This site offers a binder few large side chains to grip. It is made mostly of loops rich in glycine, alanine, serine and proline, with a little helix and a scattering of both positive and negative charges. A binder has to fit small nonpolar groups while also accommodating polar backbone and charged neighbors. The target is a bacterial sulfocyanin-like C-terminal domain-containing protein, and the binder is a 94-residue minibinder. All structures and binding outcomes here are computed predictions, not assay measurements.

Target sequence: MSQCRSVPLLVVLPLLAGTPAAAQSAGAAERTSWLTADSAARTATITLEVTNPPGSPSAQLNGYREGAVQIVVPLRWTLGWDWRSADSAAKHSLVLMAEREKLPTEGGRPAFTNAMSRGVTTGLAGGQSDRTTFETEEAGWFWLLCGVPGHALAGEWIGLRVDPEATTAGVKLKGRKGGE

Starting binder: QDFRYLRDYLVSAEGAEEFFRLLREEAKDKDSRYTQDQLNGLFVAFAERAIRNNKDKEFRRVMRRNFEEIRKEASGSPSLRQAADEELAYLARQ

Folding the sequences together gives this model.
Amino acid sequence: MSQCRSVPLLVVLPLLAGTPAAAQSAGAAERTSWLTADSAARTATITLEVTNPPGSPSAQLNGYREGAVQIVVPLRWTLGWDWRSADSAAKHSLVLMAEREKLPTEGGRPAFTNAMSRGVTTGLAGGQSDRTTFETEEAGWFWLLCGVPGHALAGEWIGLRVDPEATTAGVKLKGRKGGE
Amino acid sequence: QDFRYLRDYLVSAEGAEEFFRLLREEAKDKDSRYTQDQLNGLFVAFAERAIRNNKDKEFRRVMRRNFEEIRKEASGSPSLRQAADEELAYLARQ
């Protein structure tokens, strides 16, 4: 007669219970100072500045290039931008285009009506600005790119996703500022 | 391609000639992932800043010649032709 104690030790895996934070950083869009959102009004505004730092392969949008940041906005919101250029050495523009397999040589048809600046292919000079608003009419993946020939190919673009599951606007970091 | 490496060629007349030659050889490669218009667009994008930062006469003469070639090749891209024309006009004012 042996006596055996069978108290099942439930679990203890603090390792399993203690790891939720790392998974969260991969999935959530975050707030940023240059993107304002009003979920009650279903509106968002992107404040963008073009710079062209020495040593960078391309001009940058808020310090990002080559899709290093992705803006996430809900479907059927009013989205707009306050865009300006701080680059006196080149002309720049902004257009939202549907993502395809390859970046375009130059700006073309905007994904949504009004989702483009003035001078999409000819560009605006340093110190100039542009404002527009448009509706996020279709879910999907898009580029916010400069339409001046060669600029997007050189890296002057960031990502944008219209997400039917999103309830507010935010950003996801996909790479580093400067796009090294 | 490392665009930073290619951009570094645009600091001398010899570098500008070599960079353009490399782009022309890439445009002839049937396996290239770039079209000629894409390669010419990249040249203009890198060159527009370079010609404003370098006043050397030989460098600018080579760059003018390169923009003239791009203008001729841009028959299917009015925007690329206009971009080349704008840089040629800038150089002419110097």
């Amino acid at each position: 007669m042996s006596q055996c104690r069978s108290v099942p030790l439930l679990v203890v895996l603090p390792l399993l219970a203690g790891t939720p934070a790392a998974a969260q950083s991969a999935g959530a869009a975050e707030r940023t100072s240059w993107l304002t959102a009003d979920s009650a009004a279903r509106t968002a505004t992107i404040t963008l500045e073009v710079t062209n730092p020495p040593g960078s392969p391309s001009a940058q949008l808020n310090g990002y290039r080559e899709g290093a940041v992705q803006i996430v906005v809900p479907l059927r919101w009013t989205l707009g931008w306050d865009w300006r250029s701080a680059d006196s050495a080149a002309k720049h523009s902004l257009v939202l285009m549907a993502e395809r397999e390859k970046l375009p040589t130059e700006g073309g048809r905007p994904a949504f009506t009004n989702a483009m600046s003035r001078g999409v292919t000819t560009g605006l000079a340093g110190g100039q600005s542009d404002r527009t608003t448009f509706e996020t009419e279709e879910a999907g993946w898009f580029w916010l790119l400069c339409g001046v020939p060669g600029h997007a190919l050189a890296g002057e673009w960031i990502g944008l996703r219209v997400d039917p599951e999103a309830t507010t606007a935010g950003v996801k970091l996909k790479g580093r500022k400067g796009g090294e | 391609q490392d665009f930073r490496y290619l951009r570094d060629y645009l600091v001398s007349a010899e570098g500008a000639e070599e960079f353009f030659r490399l782009l022309r050889e890439e445009a002839k490669d049937k396996d290239s992932r770039y079209t000629q218009d894409q390669l010419n667009g990249l040249f203009v994008a890198f060159a527009e800043r370079a010609i404003r930062n370098n006043k050397d006469k030989e460098f600018r003469r080579v760059m003018r010649r390169n923009f003239e070639e791009i203008r001729k090749e841009a028959s299917g891209s009015p925007s690329l032709r206009q971009a080349a024309d704008e840089e040629l006009a800038y150089l002419a004012r110097q």

In the starting model, binder helix 3 lies along the target's G150, H151, L153 and A154, helix 1 reaches S56 and P57, and helix 5 meets E106, T121 and P149. Each variant is built from and compared with the parent, the best design up to that point. Changes always refer to binder residues.

## Q82Y

Q82Y, in helix 5, is predicted to favor binding to the target. The glutamine only grazes target T122, whereas the tyrosine rests against it. A broad ring plausibly covers the threonine better than a flexible amide does. With just one change, the gain can be assigned to Y82, and this variant becomes the parent.

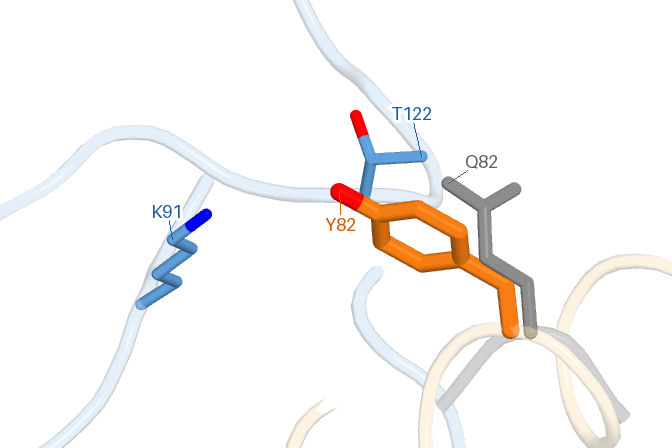
Q82Y beside target K91 and T122, with the old side chain in gray, the new one in orange and target residues in blue. Each close-up shows one of several predicted models, with close polar atoms joined by dashes; the text goes by what most predictions agree on, which may be fewer bonds.

## D37E and E86N

Between the parent and the D37E/E86N variant, the better predicted binder is the parent. In helix 3, D37 just brushes target T105, but the longer glutamate brings its negative charge near target E106. In helix 5, E86 forms a salt bridge with target K91, which the neutral asparagine hardly reaches. The added repulsion, the lost attraction or both could be responsible. Neither change is kept.

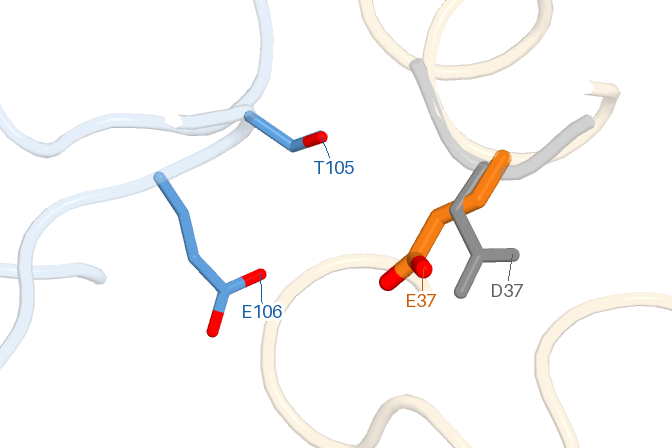
D37E with target T105 and E106.

## Y34R, L42F and E48V

Given Y34R, L42F and E48V, the binder is expected to bind much worse. The model cannot place it reliably, so only the old contacts offer clues. Loop residue Y34 has no lasting contact with the target. In helix 3, L42 sits against target L153 and A154, while E48 lies on A90 and hydrogen-bonds to H151. Phenylalanine may crowd the leucine's place, and valine's side chain cannot hydrogen-bond. The parent stays.

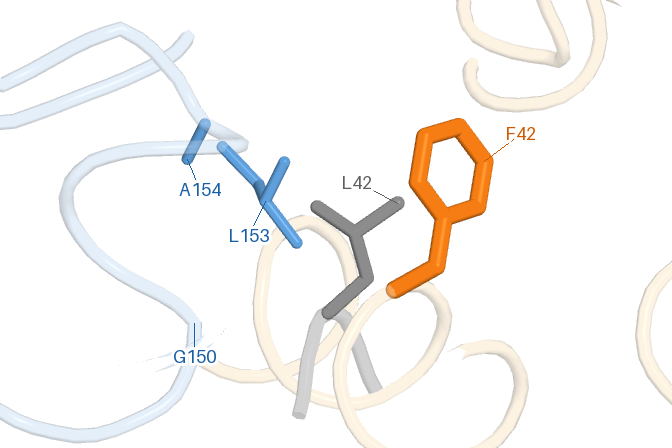
L42F with target G150, L153 and A154.

## R33A

The predicted effect of R33A is that binding gets neither stronger nor weaker. This loop residue hydrogen-bonds to target K102 through its own backbone, and alanine does the same. The long, charged side chain therefore seems to add little. The parent retains R33.

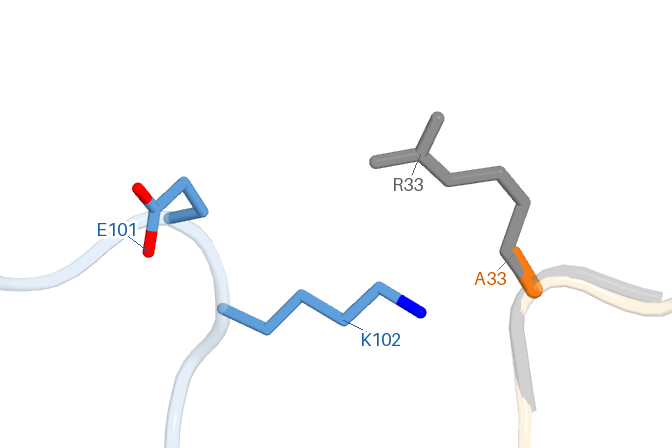
R33A with target E101 and K102.

## R4K and E48M

In silico, the R4K/E48M variant's affinity falls far below the parent's. R4, in helix 1, forms salt bridges with target E66 and E180, despite the nearby positive charge of R65. Lysine keeps the E180 pairing and touches P57, but loses E66. M48 lies against target A90 and H151 without the glutamate's hydrogen bond. The binder also moves, and its R7 loses a hydrogen bond to the backbone of target G55. Keeping the charge at position 4 and the packing at 48 appears insufficient, and both changes are dropped.

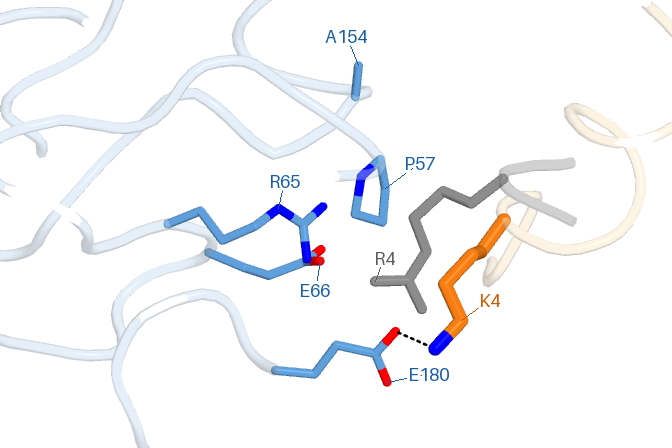
R4K with target P57, R65, E66, A154 and E180.

## R7Q and E86K

Carrying R7Q and E86K, the binder is predicted to bind far worse than the parent. In helix 1, Q7 still touches target P57, but hydrogen-bonds to the backbone of S56 in place of G55. K86 lies against target K91, putting like charges where a salt bridge was, which is a plausible cost. The binder repositions: its R49 gains a hydrogen bond to the target's P53 backbone, but Q38 leaves target L153, F46 leaves A154, and S79 loses its bond to T121. The parent is unchanged.

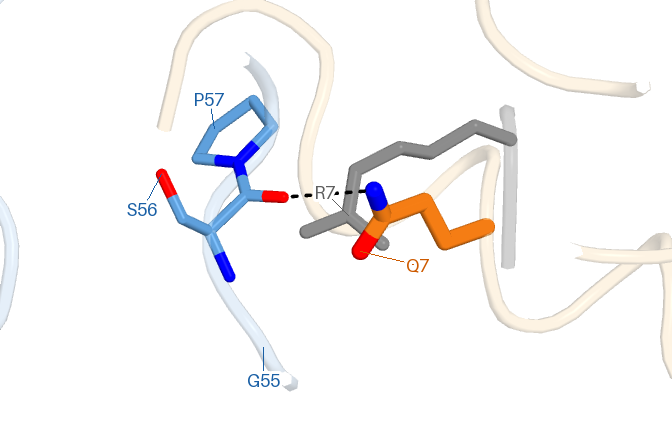
R7Q with target G55, S56 and P57, with the old binder laid onto the new pose.

## G41A and S79A

Together, G41A and S79A favor binding in the prediction. In helix 3, G41 scarcely meets target P149 and G150, and the added methyl group settles against P149. In helix 5, A79 gives up the serine's hydrogen bonds to target E106 and T121 and makes close nonpolar contact with those residues. Alanine also suits helices better than glycine or serine, so both fit and helix stability may contribute. The pair is carried forward, with the share of each unknown.

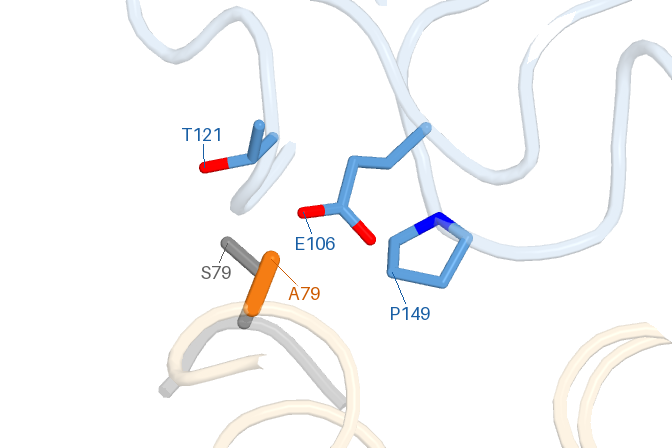
S79A with target E106, T121 and P149.

## D8G and E87Q

Of the parent and the D8G/E87Q variant, the variant is the better predicted binder. Neither position 8 in helix 1 nor position 87 in helix 5 holds a consistent contact with the target, before or after. Both changes remove a negative charge, but the contacts do not explain the gain. Both enter the parent.

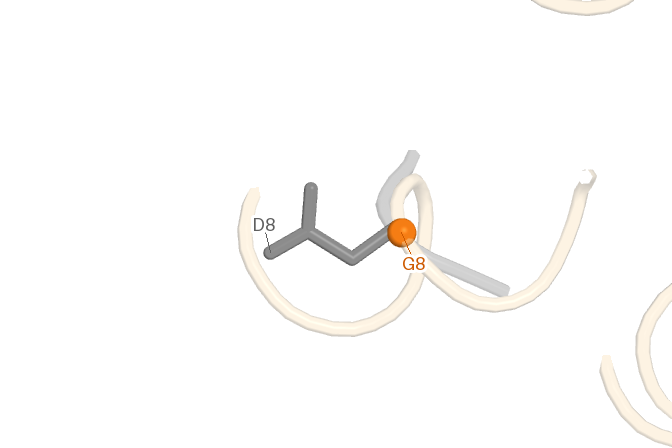
D8G, with the old binder laid onto the new pose and no target residue close enough to draw.

## D2E and Q38E

With D2E and Q38E, the binder is expected to bind about as well as the parent. Position 2, in the N-terminal loop, makes no regular target contact with either side chain. In helix 3, E38 preserves the contact with target L153 and adds a salt bridge to K102. That pairing may only repay the cost of drawing the charges out of water. Neither change is adopted.

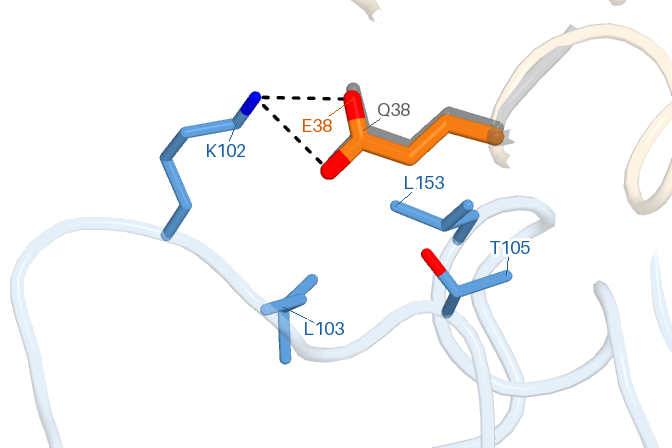
Q38E with target K102, L103, T105 and L153.

## R7Y, D29N and S77H

The expected effect of R7Y, D29N and S77H is stronger binding. In this parent, R7 simply rests on target P57. Tyrosine covers S56 as well and hydrogen-bonds to the G55 backbone, a natural combination for a ring tipped with a hydroxyl. In the loop before helix 5, S77 skims target E106, whereas histidine lies against T105 and E106 and hydrogen-bonds to the latter. Loop residue N29 gives up the aspartate's hydrogen bond to target Q3.

The binder also settles differently. Its R4 and E48 gain hydrogen bonds to the target backbone at L153 and K91, while R33 and R52 lose theirs to K102 and A89. No single change can take the credit, and all three go into the parent.

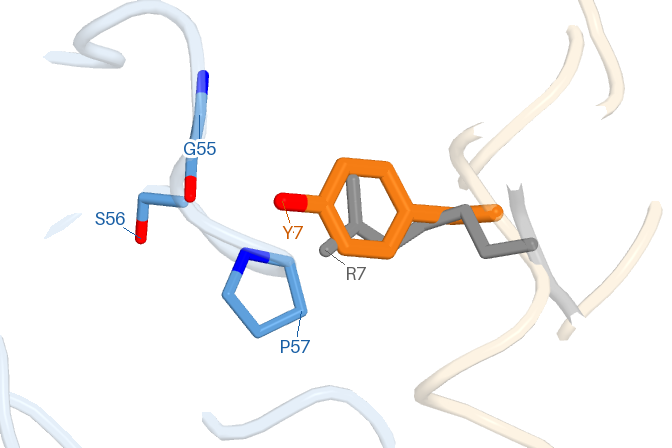
R7Y with target G55, S56 and P57.

## R4Y, R49S and A79F

The computed affinity of the R4Y/R49S/A79F variant declines sharply from the parent's. Y4 hydrogen-bonds to target E66 and the L153 backbone, but cannot reproduce the arginine's salt bridges. In helix 3, S49 keeps the bond to the target's S56 backbone but loses all contact with N52. F79 touches target P149 in place of E106 and T121, suggesting that the ring does not fit where alanine does. Binder Y7, A41 and E48 lose contacts too. The parent stands.

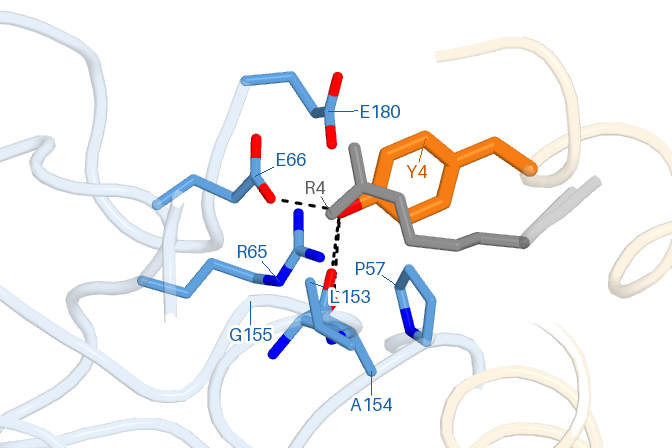
R4Y with target P57, R65, E66, L153, A154, G155 and E180.

## R4E and R49I

Carrying R4E and R49I, the binder is expected to bind much more weakly than the parent. No dependable bound arrangement emerges. Glutamate would bring negative charge to where R4 pairs with target E66 and E180, and isoleucine lacks the polar tip that R49 offers to target N52 and the S56 backbone. Both arginines stay.

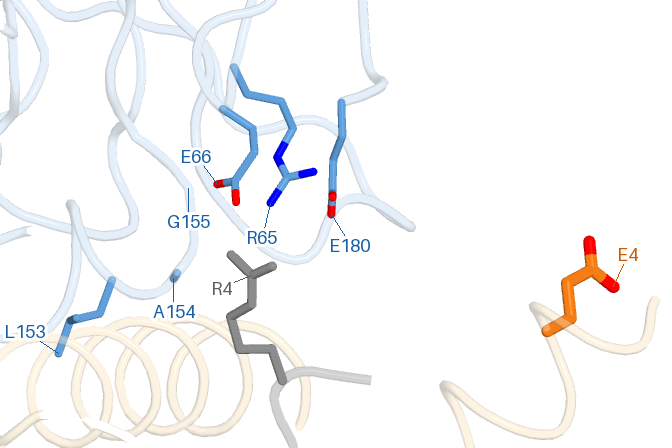
R4E with target R65, E66, L153, A154, G155 and E180, with the variant laid onto the earlier design's pose.

## F3L and R4G

F3L and R4G, neighbors in helix 1, are predicted to strongly disfavor binding. The variant's position on the target is uncertain. F3 has no persistent target contact, while glycine removes the whole side chain that links position 4 to target E66, E180, L153 and A154. R4G is thus the likelier cause, though F3L could disturb the binder's own fold. Neither is kept.

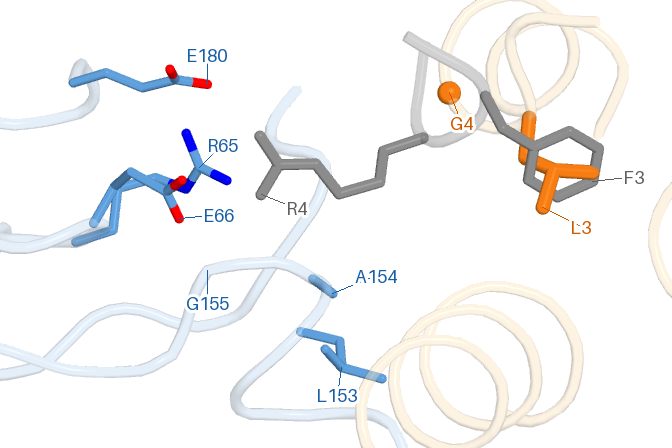
R4G and F3L with target R65, E66, L153, A154, G155 and E180, with the variant laid onto the earlier design's pose.

## Y7W and E86Q

Comparing the parent with the Y7W/E86Q variant, the parent is by far the better predicted binder. The model finds no convincing way to dock the variant. Tryptophan is bulkier than tyrosine and lacks its hydroxyl, so it may fit the target's G55–P57 loop poorly. Glutamine keeps the size of E86 but loses the charge that pairs with target K91. Both changes are discarded.

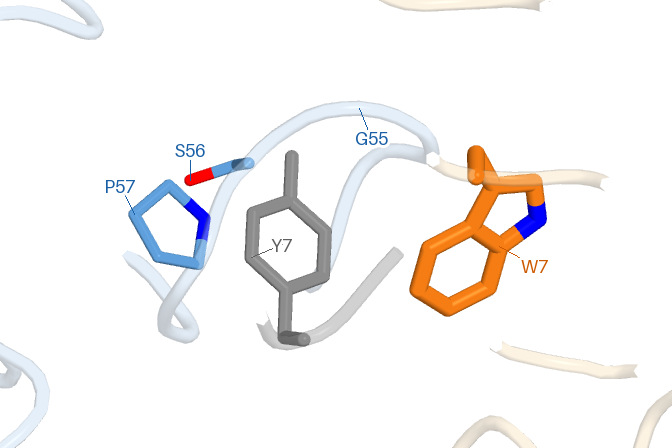
Y7W with target G55, S56 and P57, with the variant laid onto the earlier design's pose.

## R33M, R49F and A79G

If the binder receives R33M, R49F and A79G, it is expected to bind far worse. Its placement is unresolved. R33 has only a marginal contact with target K102 and earlier tolerated alanine, so the other changes are more suspect. F49 cannot supply the arginine's hydrogen bonds to target N52 and S56, and G79 lacks the methyl group that meets target E106 and T121. The parent remains.

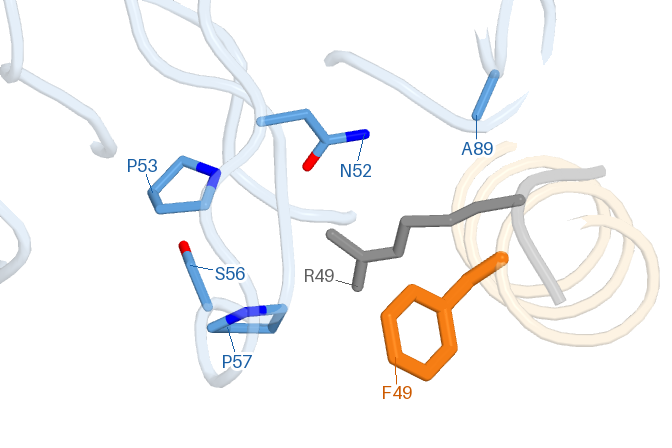
R49F with target N52, P53, S56, P57 and A89, with the variant laid onto the earlier design's pose.

## L80F

The predicted effect of L80F is much weaker binding. In helix 5, L80 only grazes target P149, and phenylalanine makes no sustained target contact. Elsewhere, binder R4 loses its salt bridge to target E180, H77 leaves T105 and A79 leaves E106, although R49 gains a bond to the P53 backbone. The damage looks indirect, perhaps because the ring disturbs the binder's own packing. L80 is retained.

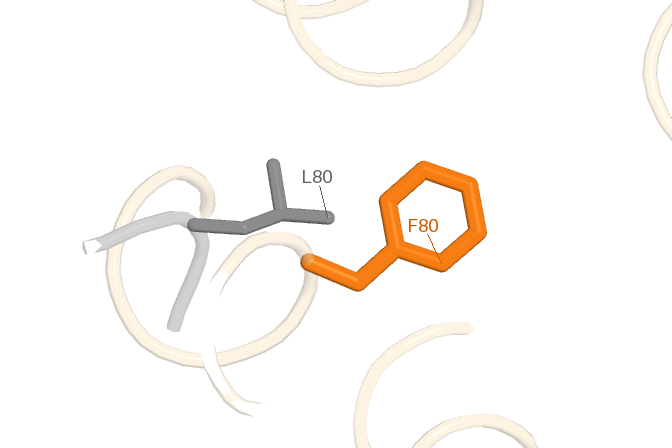
L80F, with the old binder laid onto the new pose and no target residue close enough to draw.

## R4L, Y7I and E48Q

In silico, the R4L/Y7I/E48Q variant's affinity drops steeply relative to the parent's. No trustworthy complex is obtained. Leucine cannot pair with target E66 and E180, and isoleucine lacks the hydroxyl that suits the target's G55 backbone. Glutamine can still hydrogen-bond, but may replace E48 poorly at target H151 and the K91 backbone. Their separate effects are unknown, and none is kept.

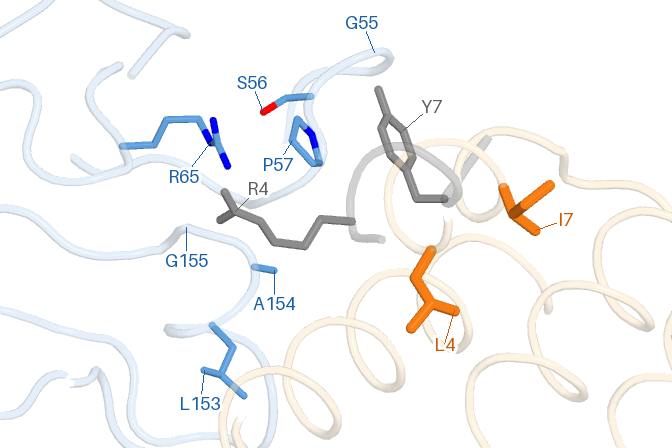
R4L and Y7I with target G55, S56, P57, R65, L153, A154 and G155, with the variant laid onto the earlier design's pose.

## What the predictions favor

The best design carries R7Y, D8G, D29N, G41A, S77H, S79A, Q82Y and E87Q. It is predicted to bind far better than the starting binder, and its interface is modelled with confidence.

Final binder: QDFRYLYGYLVSAEGAEEFFRLLREEAKNKDSRYTQDQLNALFVAFAERAIRNNKDKEFRRVMRRNFEEIRKEASGHPALRYAADEQLAYLARQ

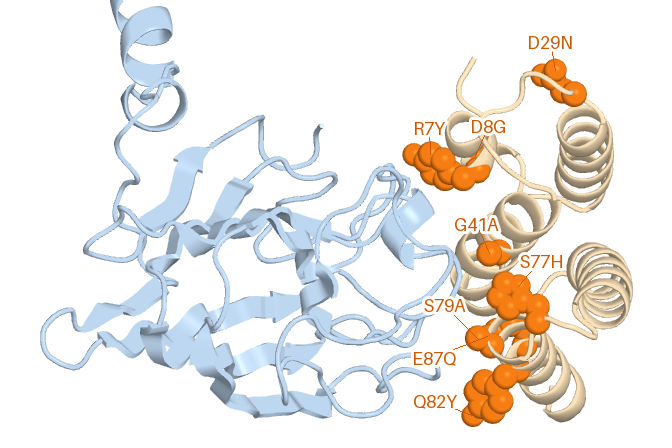
The whole final complex, with the target in pale blue, the binder in pale orange and side chains that differ from the start as orange spheres.

The predictions favor a close-fitting, nonpolar face on binder helix 3, with A41, L42, A45 and F46 against target P149, G150, L153 and A154. Small alanines also suit binder positions 79 and 83, next to target T121 and P149. Rings are favored at the edges: Y7 on the target's G55–P57 loop, H77 at T105 and E106, and Y82 on T122. Of these, only Y82 is tested alone.

Around this face, the models favor charged side chains with specific partners. Binder R4 pairs with target E66 and E180, R49 hydrogen-bonds to N52 and the S56 backbone, E48 engages H151 and the K91 backbone, and E86 pairs with K91. Every variant replacing one of these four is predicted to bind worse, though each carries other changes too. The side chain at binder position 33 seems to matter little, and a new salt bridge from position 38 brings no evident gain.

The predictions argue against removing those charged anchors, placing like charges beside target K91 or E106, and putting phenylalanine at binder position 80. With less certainty, they also disfavor bulky rings at binder positions 42 and 79 and tryptophan at 7.